The nanobody covered a patch of strands, loops and flanking helices on a PIN domain-containing protein from Ignavibacteria, where residues from near both ends of the chain formed a partly hydrophobic, partly polar surface. All structures and binding effects described here were computed, and none was measured.

Target sequence: MGYLLDSNIIIYASKVENEYVREFIKLNSPFVSFVSVIEVMGFNFPKIEEKEFLEDFFQSAIIHLITNETIKKAVLLKQNKKIALGDSIIAATAIENNLTLVTHNTKDFNWIENLSILDPIKEQ

Starting nanobody (VHH): QVQLQESGGGLVQAGGSLKLSCTASGLTFSRNTMGWFRQIARKKREFVASIISGGSYINYLDSVKGRFIISRDDAKNTLYLQMNSLKPEDTAVYYCAAIPYGVITKPADKYQYWGQGTQVTVSS

Structure prediction before any mutation:
Amino acid sequence: MGYLLDSNIIIYASKVENEYVREFIKLNSPFVSFVSVIEVMGFNFPKIEEKEFLEDFFQSAIIHLITNETIKKAVLLKQNKKIALGDSIIAATAIENNLTLVTHNTKDFNWIENLSILDPIKEQ
Amino acid sequence: QVQLQESGGGLVQAGGSLKLSCTASGLTFSRNTMGWFRQIARKKREFVASIISGGSYINYLDSVKGRFIISRDDAKNTLYLQMNSLKPEDTAVYYCAAIPYGVITKPADKYQYWGQGTQVTVSS
């Protein structure tokens, strides 16, 4: 069983109060999308500790590249419903690689028929 | 050893009702998403209904929505499917399935654990 983190879950993992998210990552060794590197590390961090956590996280993470198949699936998603570019790429990556998307924002994705979704906050 | 065991199948006239049960052992039932699938000979298993861990999210196949009711009793490690207003096209072998965590998912290949199936036959 494989998991793909959305960008917001990666950010949650950097926060002291979200130890459950870090435990999920430790237990399940989830994948990430290349788009999440840009979305997460493109932020100006007020706390150096959070930035350092995220740098270490991405250095050790297994990162899925954006392929021609990813692009084709993302295009189809954007044609079906108004969905943000990053979300379309992350969902397409999960579908392409038969991964369960891990997100707290399940309503943004649950219309996608062949996508499996887990909200890790509800697993506390 | 995880075991799922369905019961409650049988022969019923069109318009009738049946209630299927699935008892589980060897897993933490309350922390699993549970699903019902059905199979007509030589066809792929078809998603019927699912209920995530905690019970807060339920999906149905469109053709059974309003007629079938999925429920779970975590204290008894038992999943249920109340099938009302049965039609001949509901004739199939019905399977109980499970996947760890509260995963919102329909594809059969995502489910890790499977029962042996129970036959439901709806006569006209």
């Amino acid at each position: 069983m494989g998991y793909l983190l959305d960008s917001n879950i990666i950010i949650y993992a950097s926060k002291v109060e979200n130890e459950y998210v870090r435990e999920f990552i430790k237990l399940n060794s989830p994948f990430v999308s290349f788009v999440s590197v840009i979305e997460v590390m493109g932020f100006n961090f007020p706390k150096i500790e959070e930035k350092e956590f995220l740098e270490d996280f991405f250095q050790s993470a297994i990162i899925h590249l954006i392929t021609n198949e990813t692009i084709k699936k993302a295009v189809l998603l954007k044609q079906n419903k108004k969905i943000a570019l990053g979300d379309s790429i992350i969902a397409a990556t999960a579908i392409e690689n038969n991964l369960t998307l891990v997100t707290h924002n399940t309503k943004d994705f649950n219309w996608i028929e062949n996508l499996s979704i887990l909200d890790p906050i509800k697993e506390q | 050893q995880v075991q799922l065991q369905e019961s409650g199948g049988g022969l019923v006239q069109a318009g009738g009702s049946l209630k299927l049960s699935c008892t589980a052992s060897g897993l933490t039932f309350s922390r699993n998403t549970m699903g019902w699938f059905r199979q007509i000979a030589r066809k792929k298993r078809e998603f019927v209904a699912s209920i995530i861990s905690g019970g807060s999210y339920i999906n149905y196949l469109d053709s059974v929505k309003g007629r079938f009711i999925i429920s779970r009793d975590d204290a008894k490690n038992t999943l249920y499917l109340q099938m009302n207003s049965l039609k001949p096209e509901d004739t199939a072998v019905y399977y109980c399935a499970a996947i760890p965590y509260g995963v919102i998912t329909k594809p059969a290949d995502k489910y890790q654990y499977w029962g042996q199936g129970t036959q439901v036959t709806v006569s006209s």

Residues were numbered sequentially along each chain, without an antibody scheme. Every mutation was in the nanobody, and each mutant was compared with the current lead, initially the starting design.

The first mutant combined S56→N in CDR2 with Y101→K and K110→V in CDR3. S56 had grazed target K122. Y101 had rested against target Y3, F24, L118 and E123 and hydrogen-bonded to N28, while K110 had hydrogen-bonded to target N98 and lain against N98 and S116. The mutant was a far poorer predicted binder and could not be placed reliably on the target. Loss of the aromatic packing or the lysine's hydrogen bonds may have been responsible, but the effects were not separable.

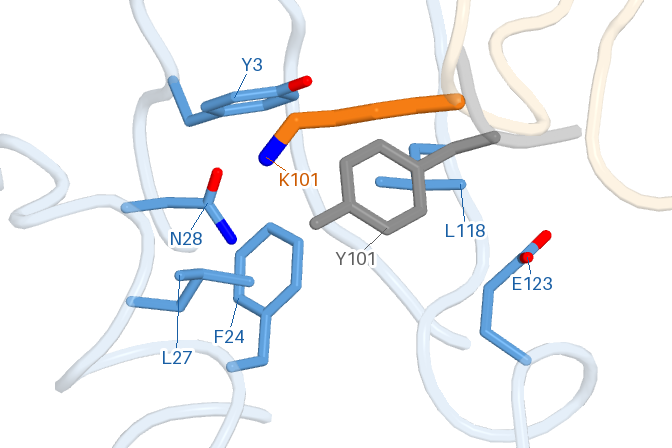
Y101→K overlaid on the earlier pose near target Y3, F24 and L118, with the old side chain gray, the new one orange and target residues blue. In every panel, a dashed line is a polar contact in that particular model; only those that persist from model to model count as bonds in the text.

G102→R replaced a CDR3 glycine whose backbone hydrogen-bonded to target E123. This gave a much poorer predicted binder, with no dependable model of the complex. In this version of the loop, glycine's small size or backbone freedom may have been needed.

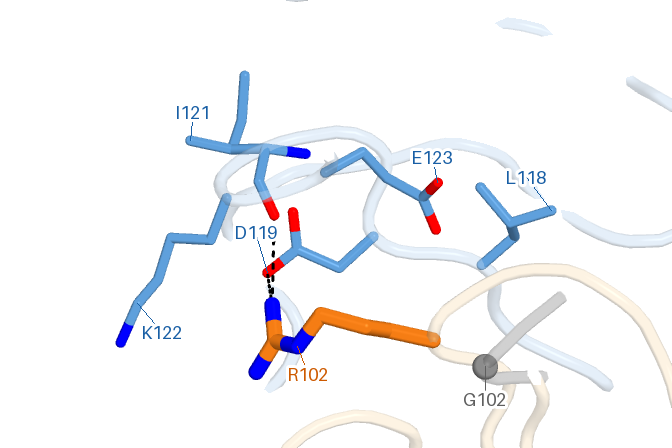
G102→R beside target L118, D119, K122 and E123.

I99→N put a polar amide in place of a CDR3 isoleucine that leaned on target M1. The result was a far poorer predicted binder whose position remained uncertain. A hydrophobic side chain here possibly helped to support the loop.

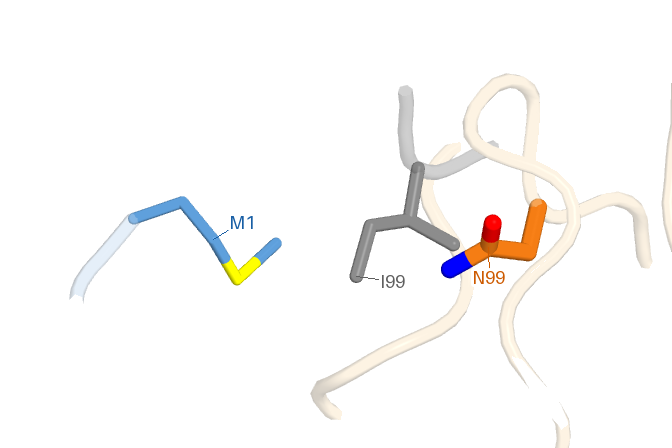
I99→N beside target M1.

P107→Q changed a CDR3 proline that only brushed target S116. The mutant was a better predicted binder and became the current lead. Q107 hydrogen-bonded to that strand serine, which proline's side chain cannot do. Elsewhere, binder D109 gained a hydrogen bond to target N98, and binder I99 lost its packing against target M1. The added polar contacts probably outweighed that loss.

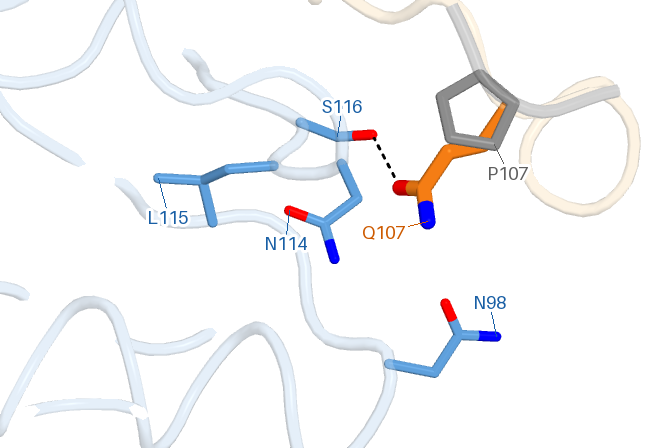
P107→Q with target N98, N114, L115 and S116.

G102→R was then made with Q107 in place, again replacing the glycine bonded to target E123. It yielded a far poorer predicted binder than the current lead. No credible complex emerged, suggesting that Q107 did not help the loop accommodate arginine.

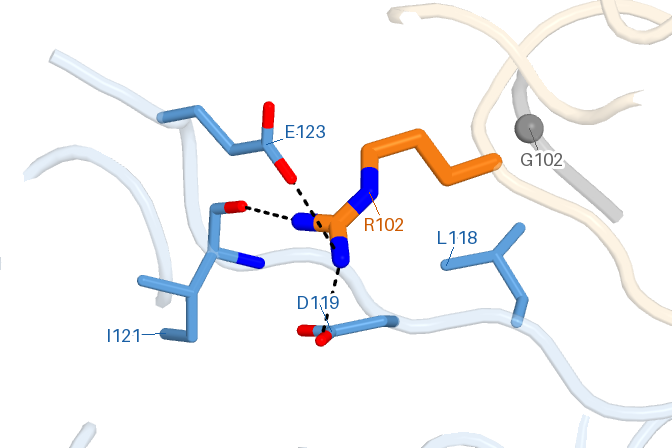
G102→R near target L118, D119, I121 and E123.

The next mutant joined S53→G and Y57→R in CDR2 to D109→L in CDR3. S53 had made slight contact with target E123, and Y57 and D109 had hydrogen-bonded to target N110 and N98, respectively. It was a much poorer predicted binder, lacking a well-defined orientation. Removing two partners of target asparagines was a plausible cause, although no single mutation could be blamed.

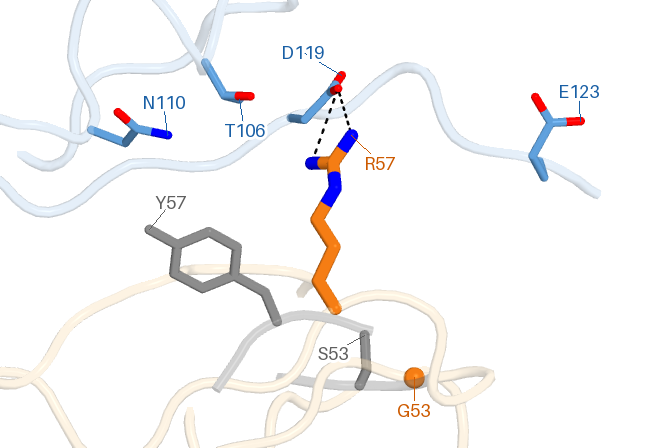
Y57→R and S53→G with target T106, N110, D119 and E123.

K110→Y exchanged the lysine that lay against target S116 and bonded to both the side chain and backbone of target N98. A far poorer predicted binder resulted, and its contacts could not be assigned. A rigid ring probably could not reproduce the reach and hydrogen bonding of lysine's flexible chain and terminal amine.

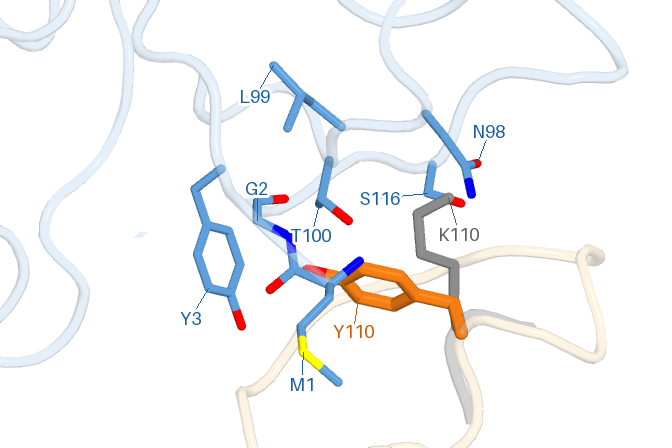
K110→Y overlaid on the earlier pose near target M1, N98 and S116.

I99→V, G102→R and Y111→F were introduced together in CDR3. In the current lead, neither I99 nor Y111 touched the target consistently, while G102 held its bond to target E123. This mutant was about as good a predicted binder as the lead, which was retained. R102 formed salt bridges and packed with target D119 and E123, paired backbone to backbone with D119, and hydrogen-bonded to the backbone of I121. Packing was lost between binder Y101 and target Y3, and between binder K110 and target N98. V99, F111 or both apparently let arginine reach the acidic pair, with the losses perhaps offsetting the gain.

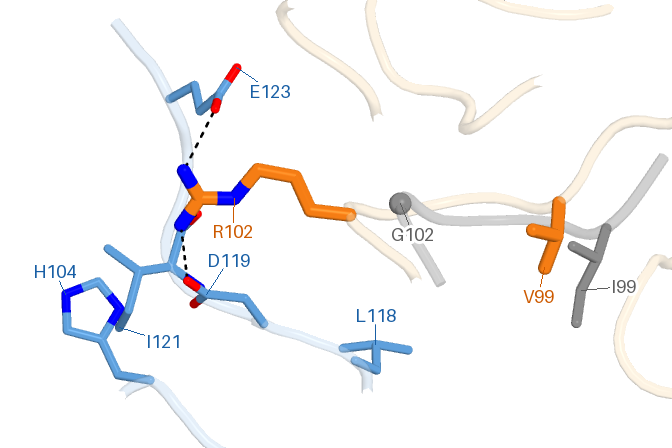
G102→R and I99→V with target H104, D119, I121 and E123.

R31→S in CDR1 was combined with Y57→L and G102→D. R31 had skimmed target E123, while Y57 and G102 had hydrogen-bonded to target N110 and E123. The combination was a far poorer predicted binder, with no trustworthy placement. Adding negative charge and removing positive charge near target D119 and E123 may have caused repulsion, though losing the tyrosine could also have mattered.

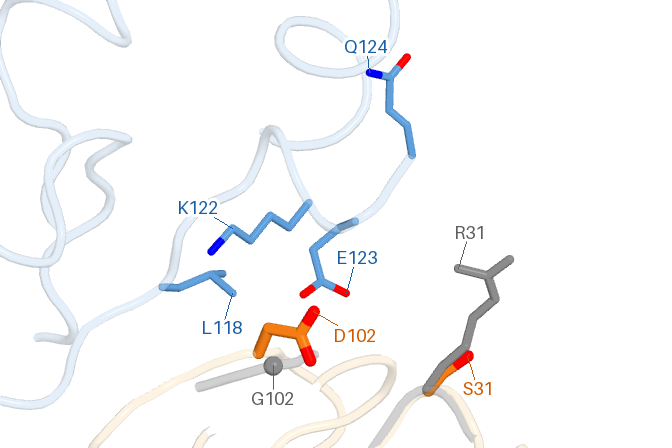
G102→D and R31→S overlaid on the earlier pose near target K122, E123 and Q124.

V103→P altered a CDR3 valine nestled against target strand residues T100 and L118. Proline made the nanobody a much poorer predicted binder, and no convincing complex was obtained. Its ring may have distorted the backbone beside binder I104, which had hydrogen-bonded to the backbone of target I117.

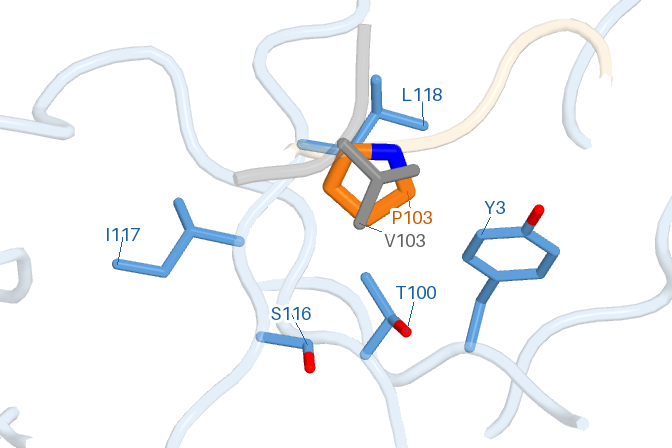
V103→P overlaid on the earlier pose near target T100, I117 and L118.

Y101→V removed only the tyrosine that contacted target Y3, F24, N28, L118 and E123. This mutant was a far poorer predicted binder and had no settled position. Valine, though hydrophobic, was probably too short to span the patch, and it lacked a hydroxyl for target N28.

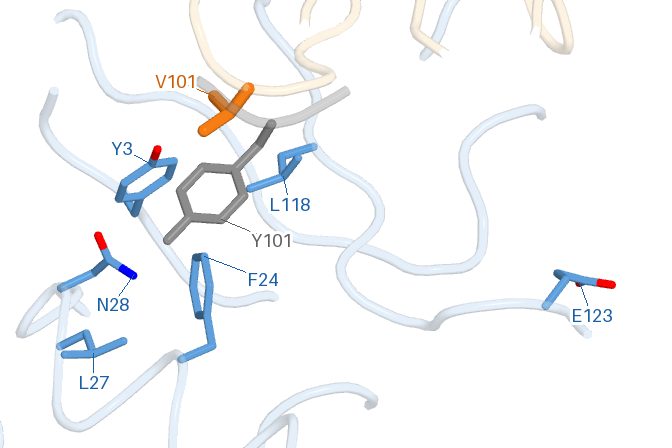
Y101→V among target Y3, F24, N28, L118 and E123.

G102→R, Q107→S and K110→Y changed residues that had hydrogen-bonded to target E123, S116 and N98, respectively. Together they produced a much poorer predicted binder. The nanobody was modelled in a different position, with R102 against target S60, I62 and I63, Y110 against target L65, and S107 without a lasting contact. The original arrangement had presumably lost too many anchors.

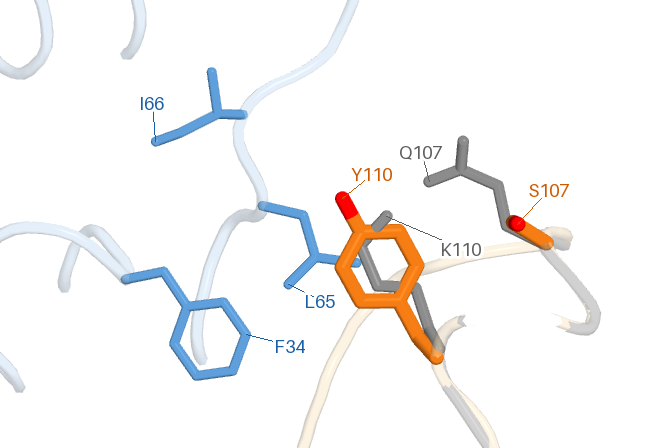
K110→Y and Q107→S near target F34, L65 and I66, with the old binder overlaid on the mutant's pose.

Another mutant carried S53→E, Y57→Q and D109→Y. S53 had lightly touched target E123, and the other two had bonded to target N110 and N98. Relative to the current lead it was a far poorer predicted binder, and its interface was unresolved. A carboxylate near target E123 or a bulky ring near N98 might have been unfavorable, but neither was tested alone.

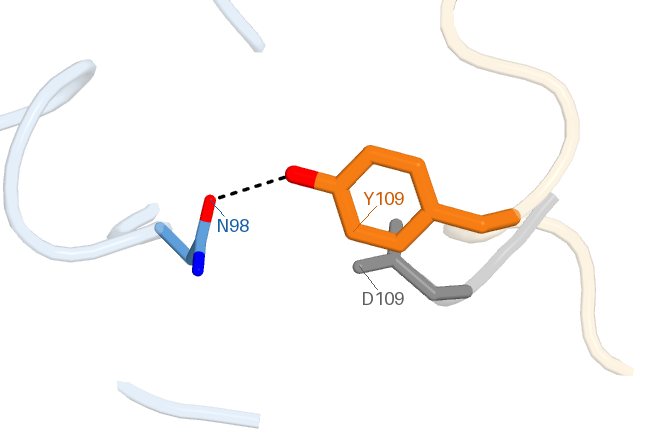
D109→Y beside target N98.

I52→T in CDR2 was combined with I99→V and Y111→F, all at positions without a persistent target contact. This was a better predicted binder, and all three mutations passed into the current lead. T52 still made no steady contact, and V99 and F111 only grazed target M1. These contacts did not explain the gain, which might instead have reflected loop conformation.

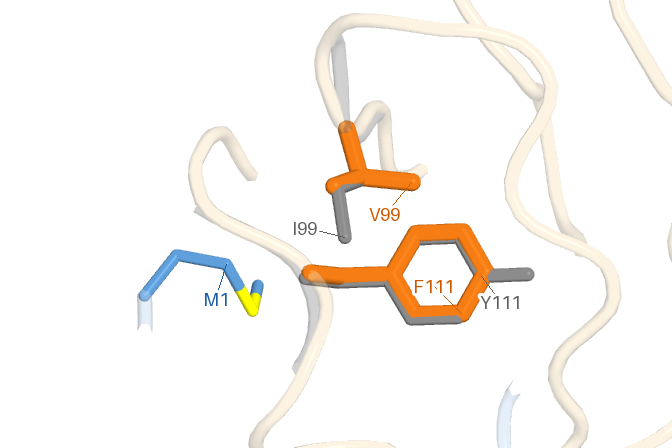
I99→V and Y111→F beside target M1.

G102→R was applied to this lead, whose glycine still bonded to target E123. The mutant was a comparable predicted binder and was not carried forward. R102 again formed salt bridges with target D119 and E123 and bonded to the backbones of D119 and I121, while binder Y101 lost packing against target Y3 and E123. Arginine was thus tolerated only alongside V99 and F111, and even there it seemed to trade one set of contacts for another.

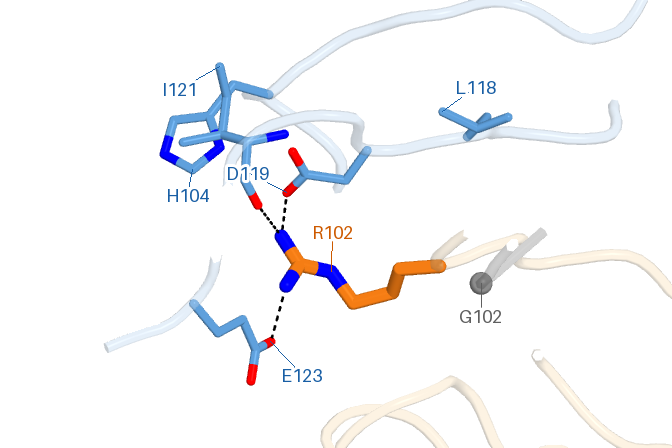
G102→R with target H104, L118, D119, I121 and E123.

The best design carried I52→T, I99→V, P107→Q and Y111→F. It was a far better predicted binder than the starting nanobody, although its interface was modelled with only moderate confidence.

Final sequence: QVQLQESGGGLVQAGGSLKLSCTASGLTFSRNTMGWFRQIARKKREFVASITSGGSYINYLDSVKGRFIISRDDAKNTLYLQMNSLKPEDTAVYYCAAVPYGVITKQADKFQYWGQGTQVTVSS

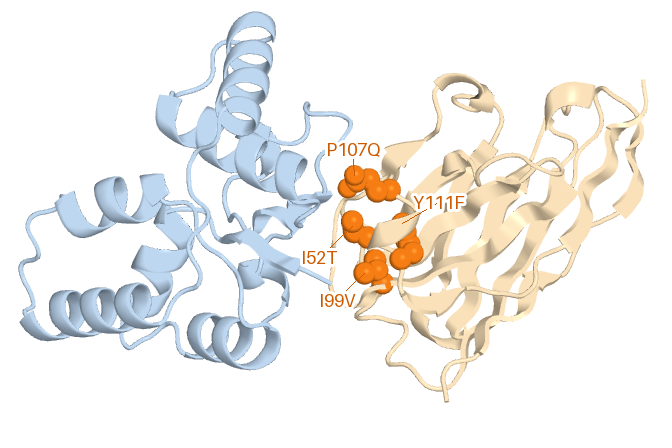
The final complex, with the target pale blue, the nanobody pale orange and side chains differing from the start as orange spheres.

Overall, the predictions favored an interface carried by CDR3. They preferred tyrosine at 101 for target Y3, F24, L118 and N28, valine at 103 against target L118, and polar Q107, D109 and K110 for hydrogen bonds to target S116 and N98. Binder I104 paired with the backbone of target I117, T105 bonded to target S116, and K106 formed a salt bridge with target E113, although these three were never varied. Glycine sufficed at 102, and T52, V99 and F111 were favored as a group. The predictions argued against asparagine at 99, valine at 101, proline at 103, tyrosine at 110, and arginine at 102 without V99 and F111. They also disfavored every combination that replaced binder Y57 or D109, though neither residue's contribution was isolated.